The starting design is a nanobody that lies against a mostly helical patch of a YdhG-like domain-containing protein from an unclassified member of the Microbacteriaceae. All structures and binding effects here are predictions, not measurements, and may be mistaken.

Target sequence: MPKPTPESVDAYLAGLDAPHRELMSAILDFALTEFPGTTTTIAWKKPHVKLGSEYVLGLEALTHHLFFHPFSEKIITDFASRLTEYKTGKRSIQIPLGWEFDSELMRDILSARIAQVG

Starting nanobody: QVQLVESGGGSVQAGGSLRLSCAASGKTSSIKVMGWFRQAPGKEREGVAALFVNVKYKYYADSVKGRFTVSLDNAKNTVYLQMNSLKPEDTALYYCAALEEDSIRRLLLGQADYWGQGTQVTVSA

A model of the two together, with the target as the first chain:
């Protein structure tokens, strides 16, 4: 059975266990705090951060990590030297639940994505 | 249901250091975010530093980055603000605040569930 679409980001977060909820909440909160004008929404059944009509970050809770999606293969390539300790896909980064929150890396990635859509 | 008590304020010359403490008591397991605010006479209250209880991220206002460090001792339910290289413009009443929601953004908007009474910090030239 396909999962129902969450009614809101808050509803999605409420369905998570504490480690996933706490980390995802912190990442969303960081984005909203550091980048004024951003908002959150559900898209593709998962939480996203938007600037205006443009998607800048997608998040998904998976069994042992969060899926972090900056919507850009170029960003993954450009940041490769700073992502050596992360598992990455073409447009994704796996964030482990025990992650030491790297705010400089996250700020730089989100800044780069926002510059692409701006 | 949660009480916050600040301590450690006082007078110090510019360049000096102070360490503020905020002890939380009561139903403290519900707290998700803690932070420090300050208000100087004639100025708006501003967020200085904050942290998530269960995530290793710490927020600092630009005016204090590199000089102040926020930390938490979970065993004592106490949050600290280590203030180094103090400047006269750091003079203010410093408040502790706590929020039962995982959002530093909401805390910075002043949406705390609990506030302390404040402790005065005075930095003389």
């Amino acid at each position: 059975m396909p999962k129902p679409t969450p009614e809101s980001v808050d509803a999605y977060l409420a369905g998570l266990d504490a480690p996933h909820r706490e980390l995802m909440s912190a990442i969303l909160d960081f984005a909203l705090t550091e980048f004024p004008g951003t908002t959150t929404t559900i898209a593709w059944k998962k939480p996203h951060v938007k600037l205006g009509s443009e998607y800048v970050l997608g998040l998904e809770a998976l069994t042992h990590h969060l899926f972090f999606h900056p919507f850009s293969e170029k960003i993954i390539t450009d940041f490769a030297s700073r992502l050596t300790e992360y598992k990455t896909g073409k447009r994704s980064i796996q964030i482990p639940l025990g992650w030491e929150f790297d705010s400089e890396l996250m700020r730089d990635i989100l800044s780069a994505r926002i510059a692409q859509v701006g | 249901q949660v009480q916050l008590v600040e301590s450690g304020g006082g007078s110090v010359q510019a360049g000096g250091s102070l360490r503020l403490s905020c002890a939380a008591s009561g139903k403290t397991s519900s707290i998700k975010v803690m932070g420090w605010f300050r208000q100087a006479p004639g100025k708006e209250r501003e967020g200085v530093a904050a942290l998530f209880v269960n995530v290793k991220y710490k927020y600092y206002a630009d005016s204090v980055k590199g000089r102040f460090t926020v930390s938490l001792d979970n065993a004592k339910n106490t949050v600290y603000l280590q203030m180094n290289s103090l400047k006269p413009e750091d003079t203010a009443l410093y408040y502790c605040a706590a929020l039962e929601e995982d959002s530093i953004r909401r805390l910075l908007l002043g949406q705390a569930d609990y506030w302390g009474q404040g402790t005065q910090v005075t930095v003389s030239a």

Numbering runs sequentially along each chain, with no antibody scheme. From CDR2, the binder's F52, N54 and V55 cover the target helix between E22 and D29, K56 pairs with target E100, and Y57 reaches target F30 and F101. From CDR3, the binder's S103 and the backbones of I104 and R105 hydrogen-bond to target D29. Each variant is compared with the incumbent, the best design so far.

## Variant 1: N54S

The binder's N54 touches target E22 and hydrogen-bonds to it. With serine there, the design ranks worse, and the start remains the incumbent. S54 makes the same kinds of contact, so these do not explain the drop.

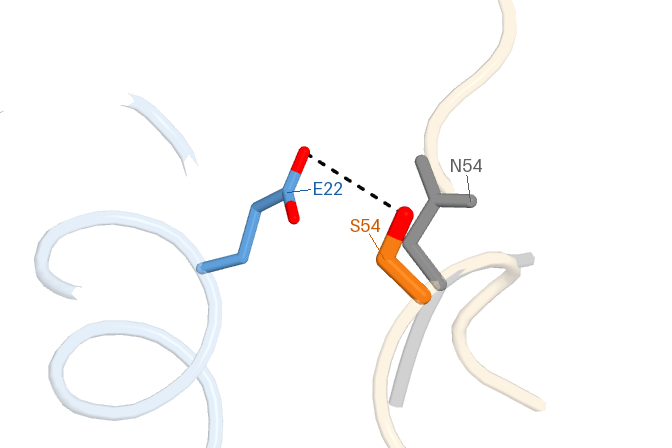
N54S beside target E22, with the old side chain gray, the new one orange and target residues blue. Dashes in these pictures mark polar contacts in a single prediction; a bond that most other predictions lack is treated as absent in the text.

## Variant 2: Y57R

Binder Y57 rests against target F30, F101 and S103 and hydrogen-bonds to E34. Predicted binding is essentially unchanged with arginine, which is not kept. R57 still reaches both phenylalanines and forms a salt bridge with target D29, which may offset the lost contacts.

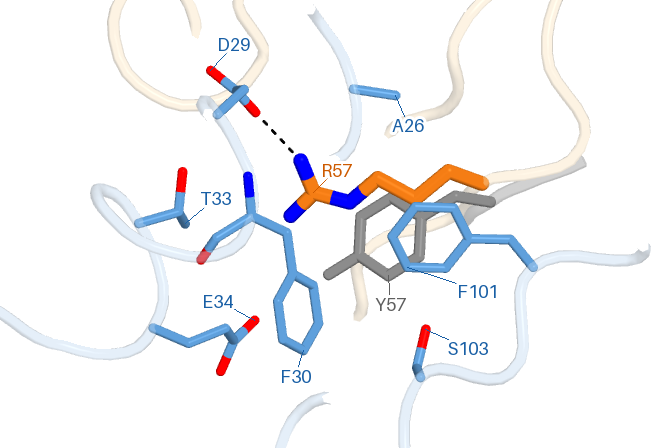
Y57R with target D29, F30, E34 and F101.

## Variant 3: F52Y

This adds a hydroxyl to the binder ring lying over target A26 and D29. The variant ranks about level, so F52 stays. Y52 hydrogen-bonds to D29, and binder R105 trades its backbone bond to D29 for a salt bridge, while Y57 loses target E34. The gains and losses seem to cancel.

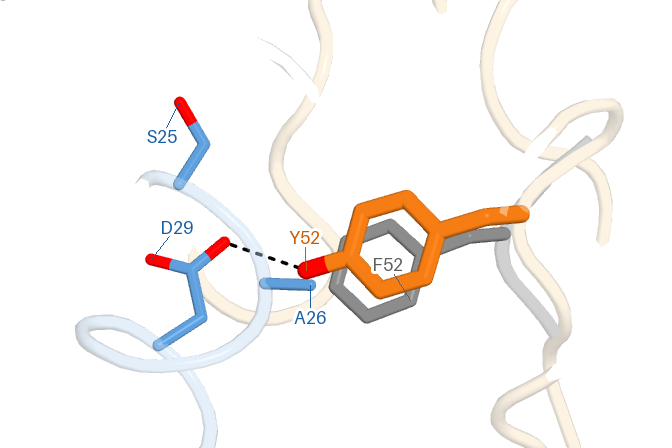
F52Y with target S25, A26 and D29.

## Variant 4: N54F

An aromatic ring replaces the binder amide that bonds to target E22. Computed binding goes down, and the substitution is dropped. F54 touches E22 but cannot donate a hydrogen bond, probably leaving the carboxylate poorly satisfied.

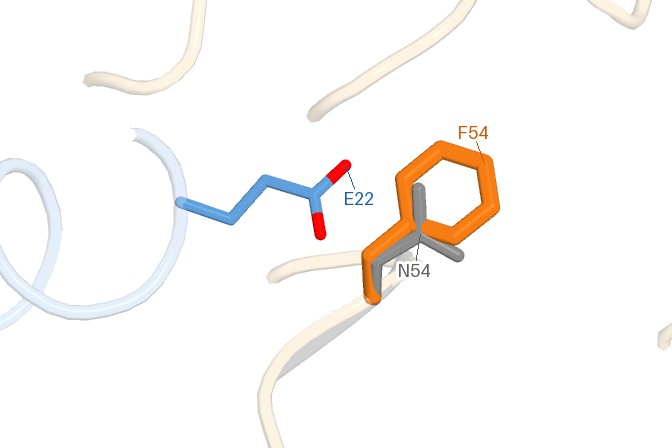
N54F next to target E22.

## Variant 5: I104M

Binder I104 engages target D29 through its backbone. Methionine ranks lower and is not adopted. No reliable pose emerges, so the cause is uncertain, though the branched isoleucine may help shape the loop.

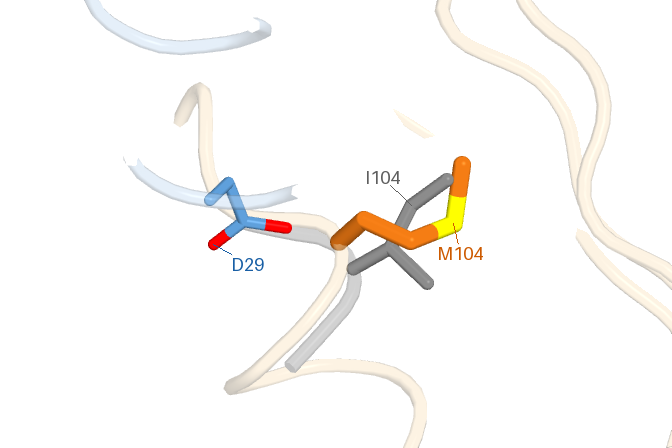
I104M near target D29.

## Variant 6: Y57N

A short amide takes the place of the binder ring that meets target F30, F101, S103 and E34. Predicted binding is sharply reduced, and Y57 stays. The complex cannot be modelled with confidence, but asparagine is plausibly too short and polar to cover the phenylalanines.

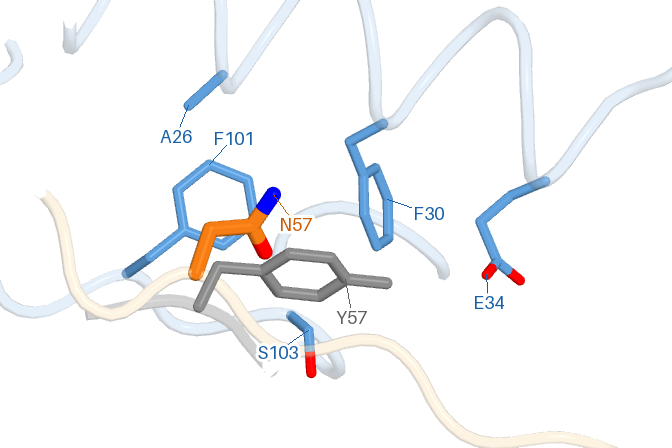
Y57N with target F30, E34, F101 and S103.

## Variant 7: S103F

The binder's S103 hydrogen-bonds to target D29. Phenylalanine ranks worse, leaving the incumbent in place. There is no dependable pose to inspect, although losing the hydroxyl and adding bulk could both contribute.

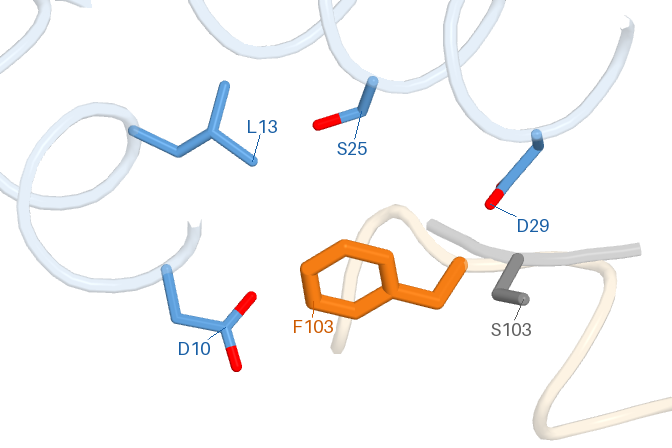
S103F with target D10, L13, S25 and D29.

## Variant 8: D102L

Binder D102 holds its negative charge close to that of target E22. With leucine, predicted binding is improved, and this becomes the incumbent. L102 nestles against target E22 and S25, so the likely benefit is repulsion exchanged for packing. Elsewhere, binder K56 gains a backbone-to-backbone hydrogen bond with target F101, and Y57 loses its bond to E34.

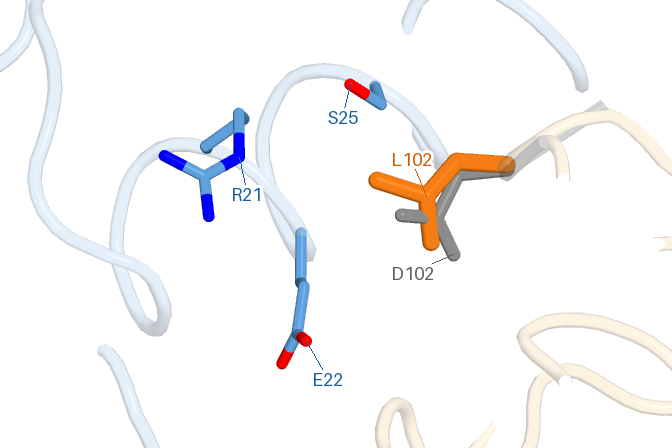
D102L with target R21, E22 and S25.

## Variant 9: N54S

Serine is now tested alongside L102, where binder N54 still touches and hydrogen-bonds to target E22. The modelled interaction gets much stronger, making D102L+N54S the incumbent.

S54 keeps only the hydrogen bond. Binder F52 now reaches target S25, and Y57 shifts from target S103 toward A26 and D29, while K56 gives up its backbone bond to F101. This same substitution ranked worse with D102 present, so its value depends on position 102. Both positions meet E22, and perhaps the smaller residue allows closer seating only once the repelling aspartate is gone.

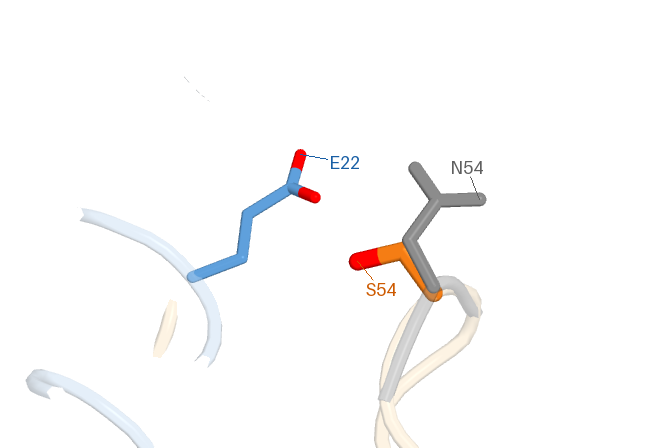
N54S in the L102 background, beside target E22.

## Variant 10: F52H

Binder F52 now spans target S25, A26 and D29. Histidine ranks lower and is not carried forward. H52 gains a hydrogen bond to D29 but loses S25, and binder K56 loses its salt bridge to target E100. Despite new hydrogen bonds from Y57 and R105, the smaller polar ring appears to fit less well.

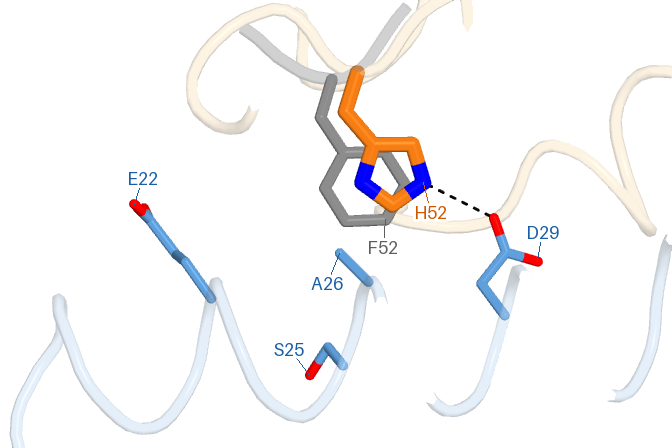
F52H with target S25, A26 and D29.

## Variant 11: S103G

This removes the binder side chain that bonds to target D29. Computed binding falls steeply, so serine stays. G103 hardly grazes D29, and a new salt bridge between binder K32 and target E22 does not compensate. The missing hydroxyl and a more flexible loop are both plausible causes.

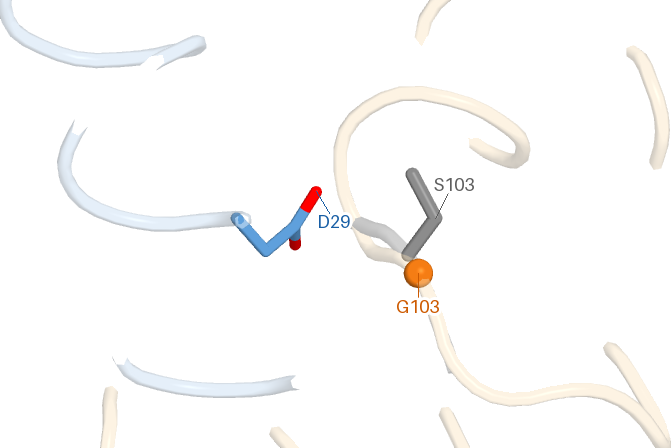
S103G near target D29.

## Variant 12: Y57M

In the incumbent, binder Y57 lies against target A26, D29, F30 and F101. The methionine variant ranks far worse and is discarded. M57 contacts A26, I27, F30 and F101, but binder F52 loses target S25 and the K56 salt bridge disappears. Hydrophobicity alone seems insufficient, perhaps because methionine leaves D29, which tyrosine reaches here and arginine reached earlier.

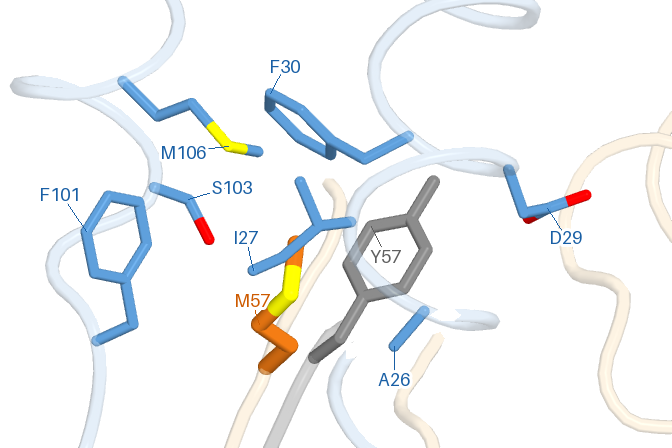
Y57M with target A26, I27, D29, F30 and F101.

## Variant 13: S54W

The small binder residue bonded to target E22 becomes tryptophan. Predicted binding drops heavily, and the incumbent stands. No trustworthy pose is found, but together with N54F the result suggests that large rings suit this spot poorly.

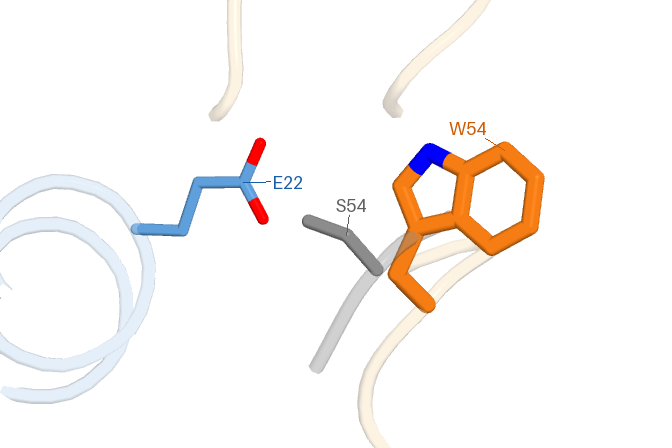
S54W beside target E22.

## Variant 14: F52M

A flexible chain replaces the binder ring covering target S25, A26 and D29. The modelled interaction gets weaker, so F52 is retained. Both M52 and binder L102 lose S25, and Y57 loses A26 and D29. The ring may help hold its neighbours against the helix.

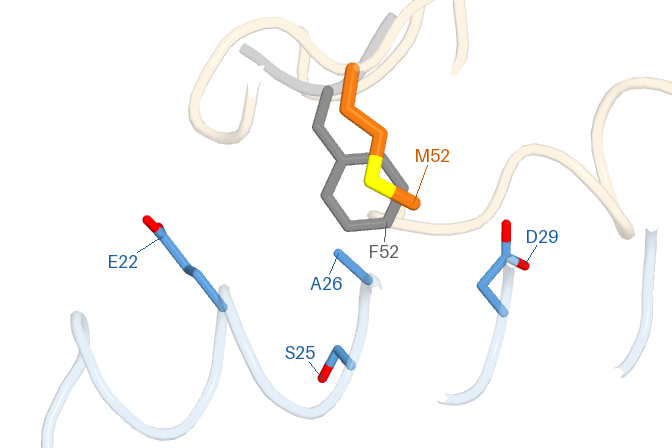
F52M with target S25, A26 and D29.

## Variant 15: F52Y

Tyrosine is tried in the S54 and L102 background, where binder F52 touches target S25, A26 and D29. Predicted binding barely moves, and the incumbent stays. Y52 preserves those contacts and hydrogen-bonds to D29 and the S25 backbone. However, binder S103 loses its own bond to D29, suggesting that the hydroxyls compete.

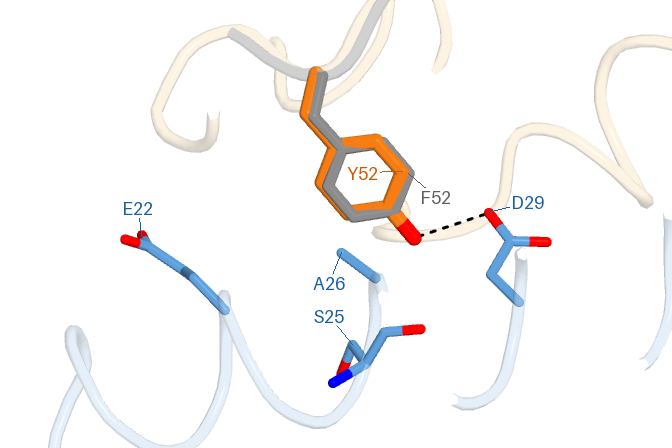
F52Y in the S54 and L102 background, with target S25, A26 and D29.

## Variant 16: S103K

A positive charge replaces the binder hydroxyl bonded to target D29. This ranks much lower and is not kept. K103 forms a salt bridge with target D10 instead, and binder Y57 also loses D29. Lysine is probably too long to serve the nearby aspartate.

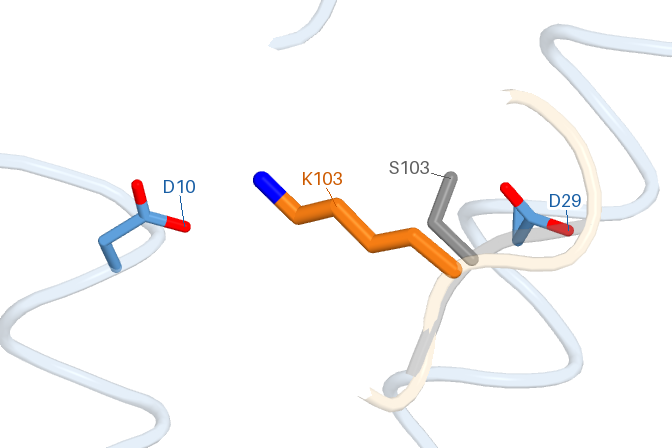
S103K with target D10 and D29.

## Variant 17: F52R

Arginine replaces the binder ring over target S25, A26 and D29. Computed binding goes down sharply, and F52 remains. R52 forms a salt bridge with D29 and hydrogen-bonds to S25 and the E22 backbone. Meanwhile, binder V55, Y57 and L102 lose contact with target L23, A26 and E22, respectively. The polar gains apparently fail to repay the disturbed packing.

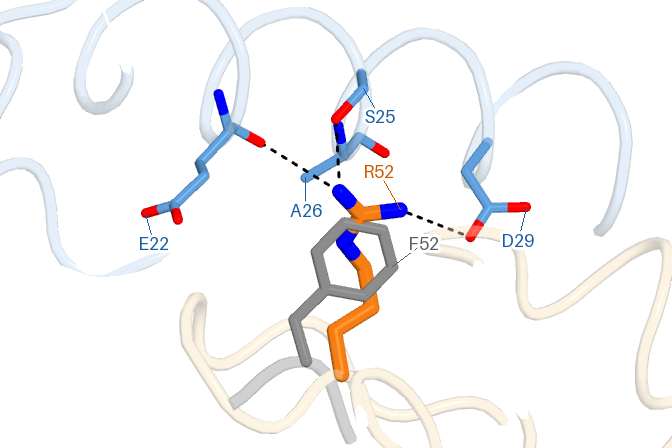
F52R with target E22, S25, A26 and D29.

## What the predictions favor

The best design overall carries N54S+D102L. It ranks far higher than the start, and its interface is predicted with confidence.

Final nanobody: QVQLVESGGGSVQAGGSLRLSCAASGKTSSIKVMGWFRQAPGKEREGVAALFVSVKYKYYADSVKGRFTVSLDNAKNTVYLQMNSLKPEDTALYYCAALEELSIRRLLLGQADYWGQGTQVTVSA

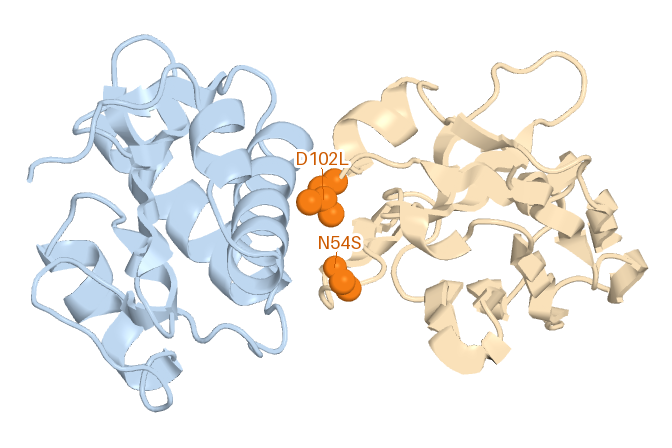
The final complex, with the target pale blue, the binder pale orange and the substituted side chains at 54 and 102 as orange spheres.

Around target E22, the predictions favor an uncharged, hydrophobic leucine at binder position 102, paired with a small hydrogen-bond donor at 54. Serine helps there only with the leucine present. Over target S25 and A26, position 52 does best with phenylalanine or tyrosine. Position 57 needs reach toward target F30 and F101: tyrosine serves, and arginine matched it in the starting background.

Target D29 is the polar anchor, best served by serine at binder 103 and the backbones of I104 and R105. Binder V55 against the helix and K56 paired with target E100 also carry the modelled interface, though neither was varied.

The predictions disfavor aspartate at 102, large rings at 54, asparagine or methionine at 57, methionine at 104, and glycine, phenylalanine or lysine at 103. At 52, avoid histidine, methionine and arginine. Although this patch is acidic, none of the added positive charges improves predicted binding, so preserve the close fit around the helix before seeking more salt bridges.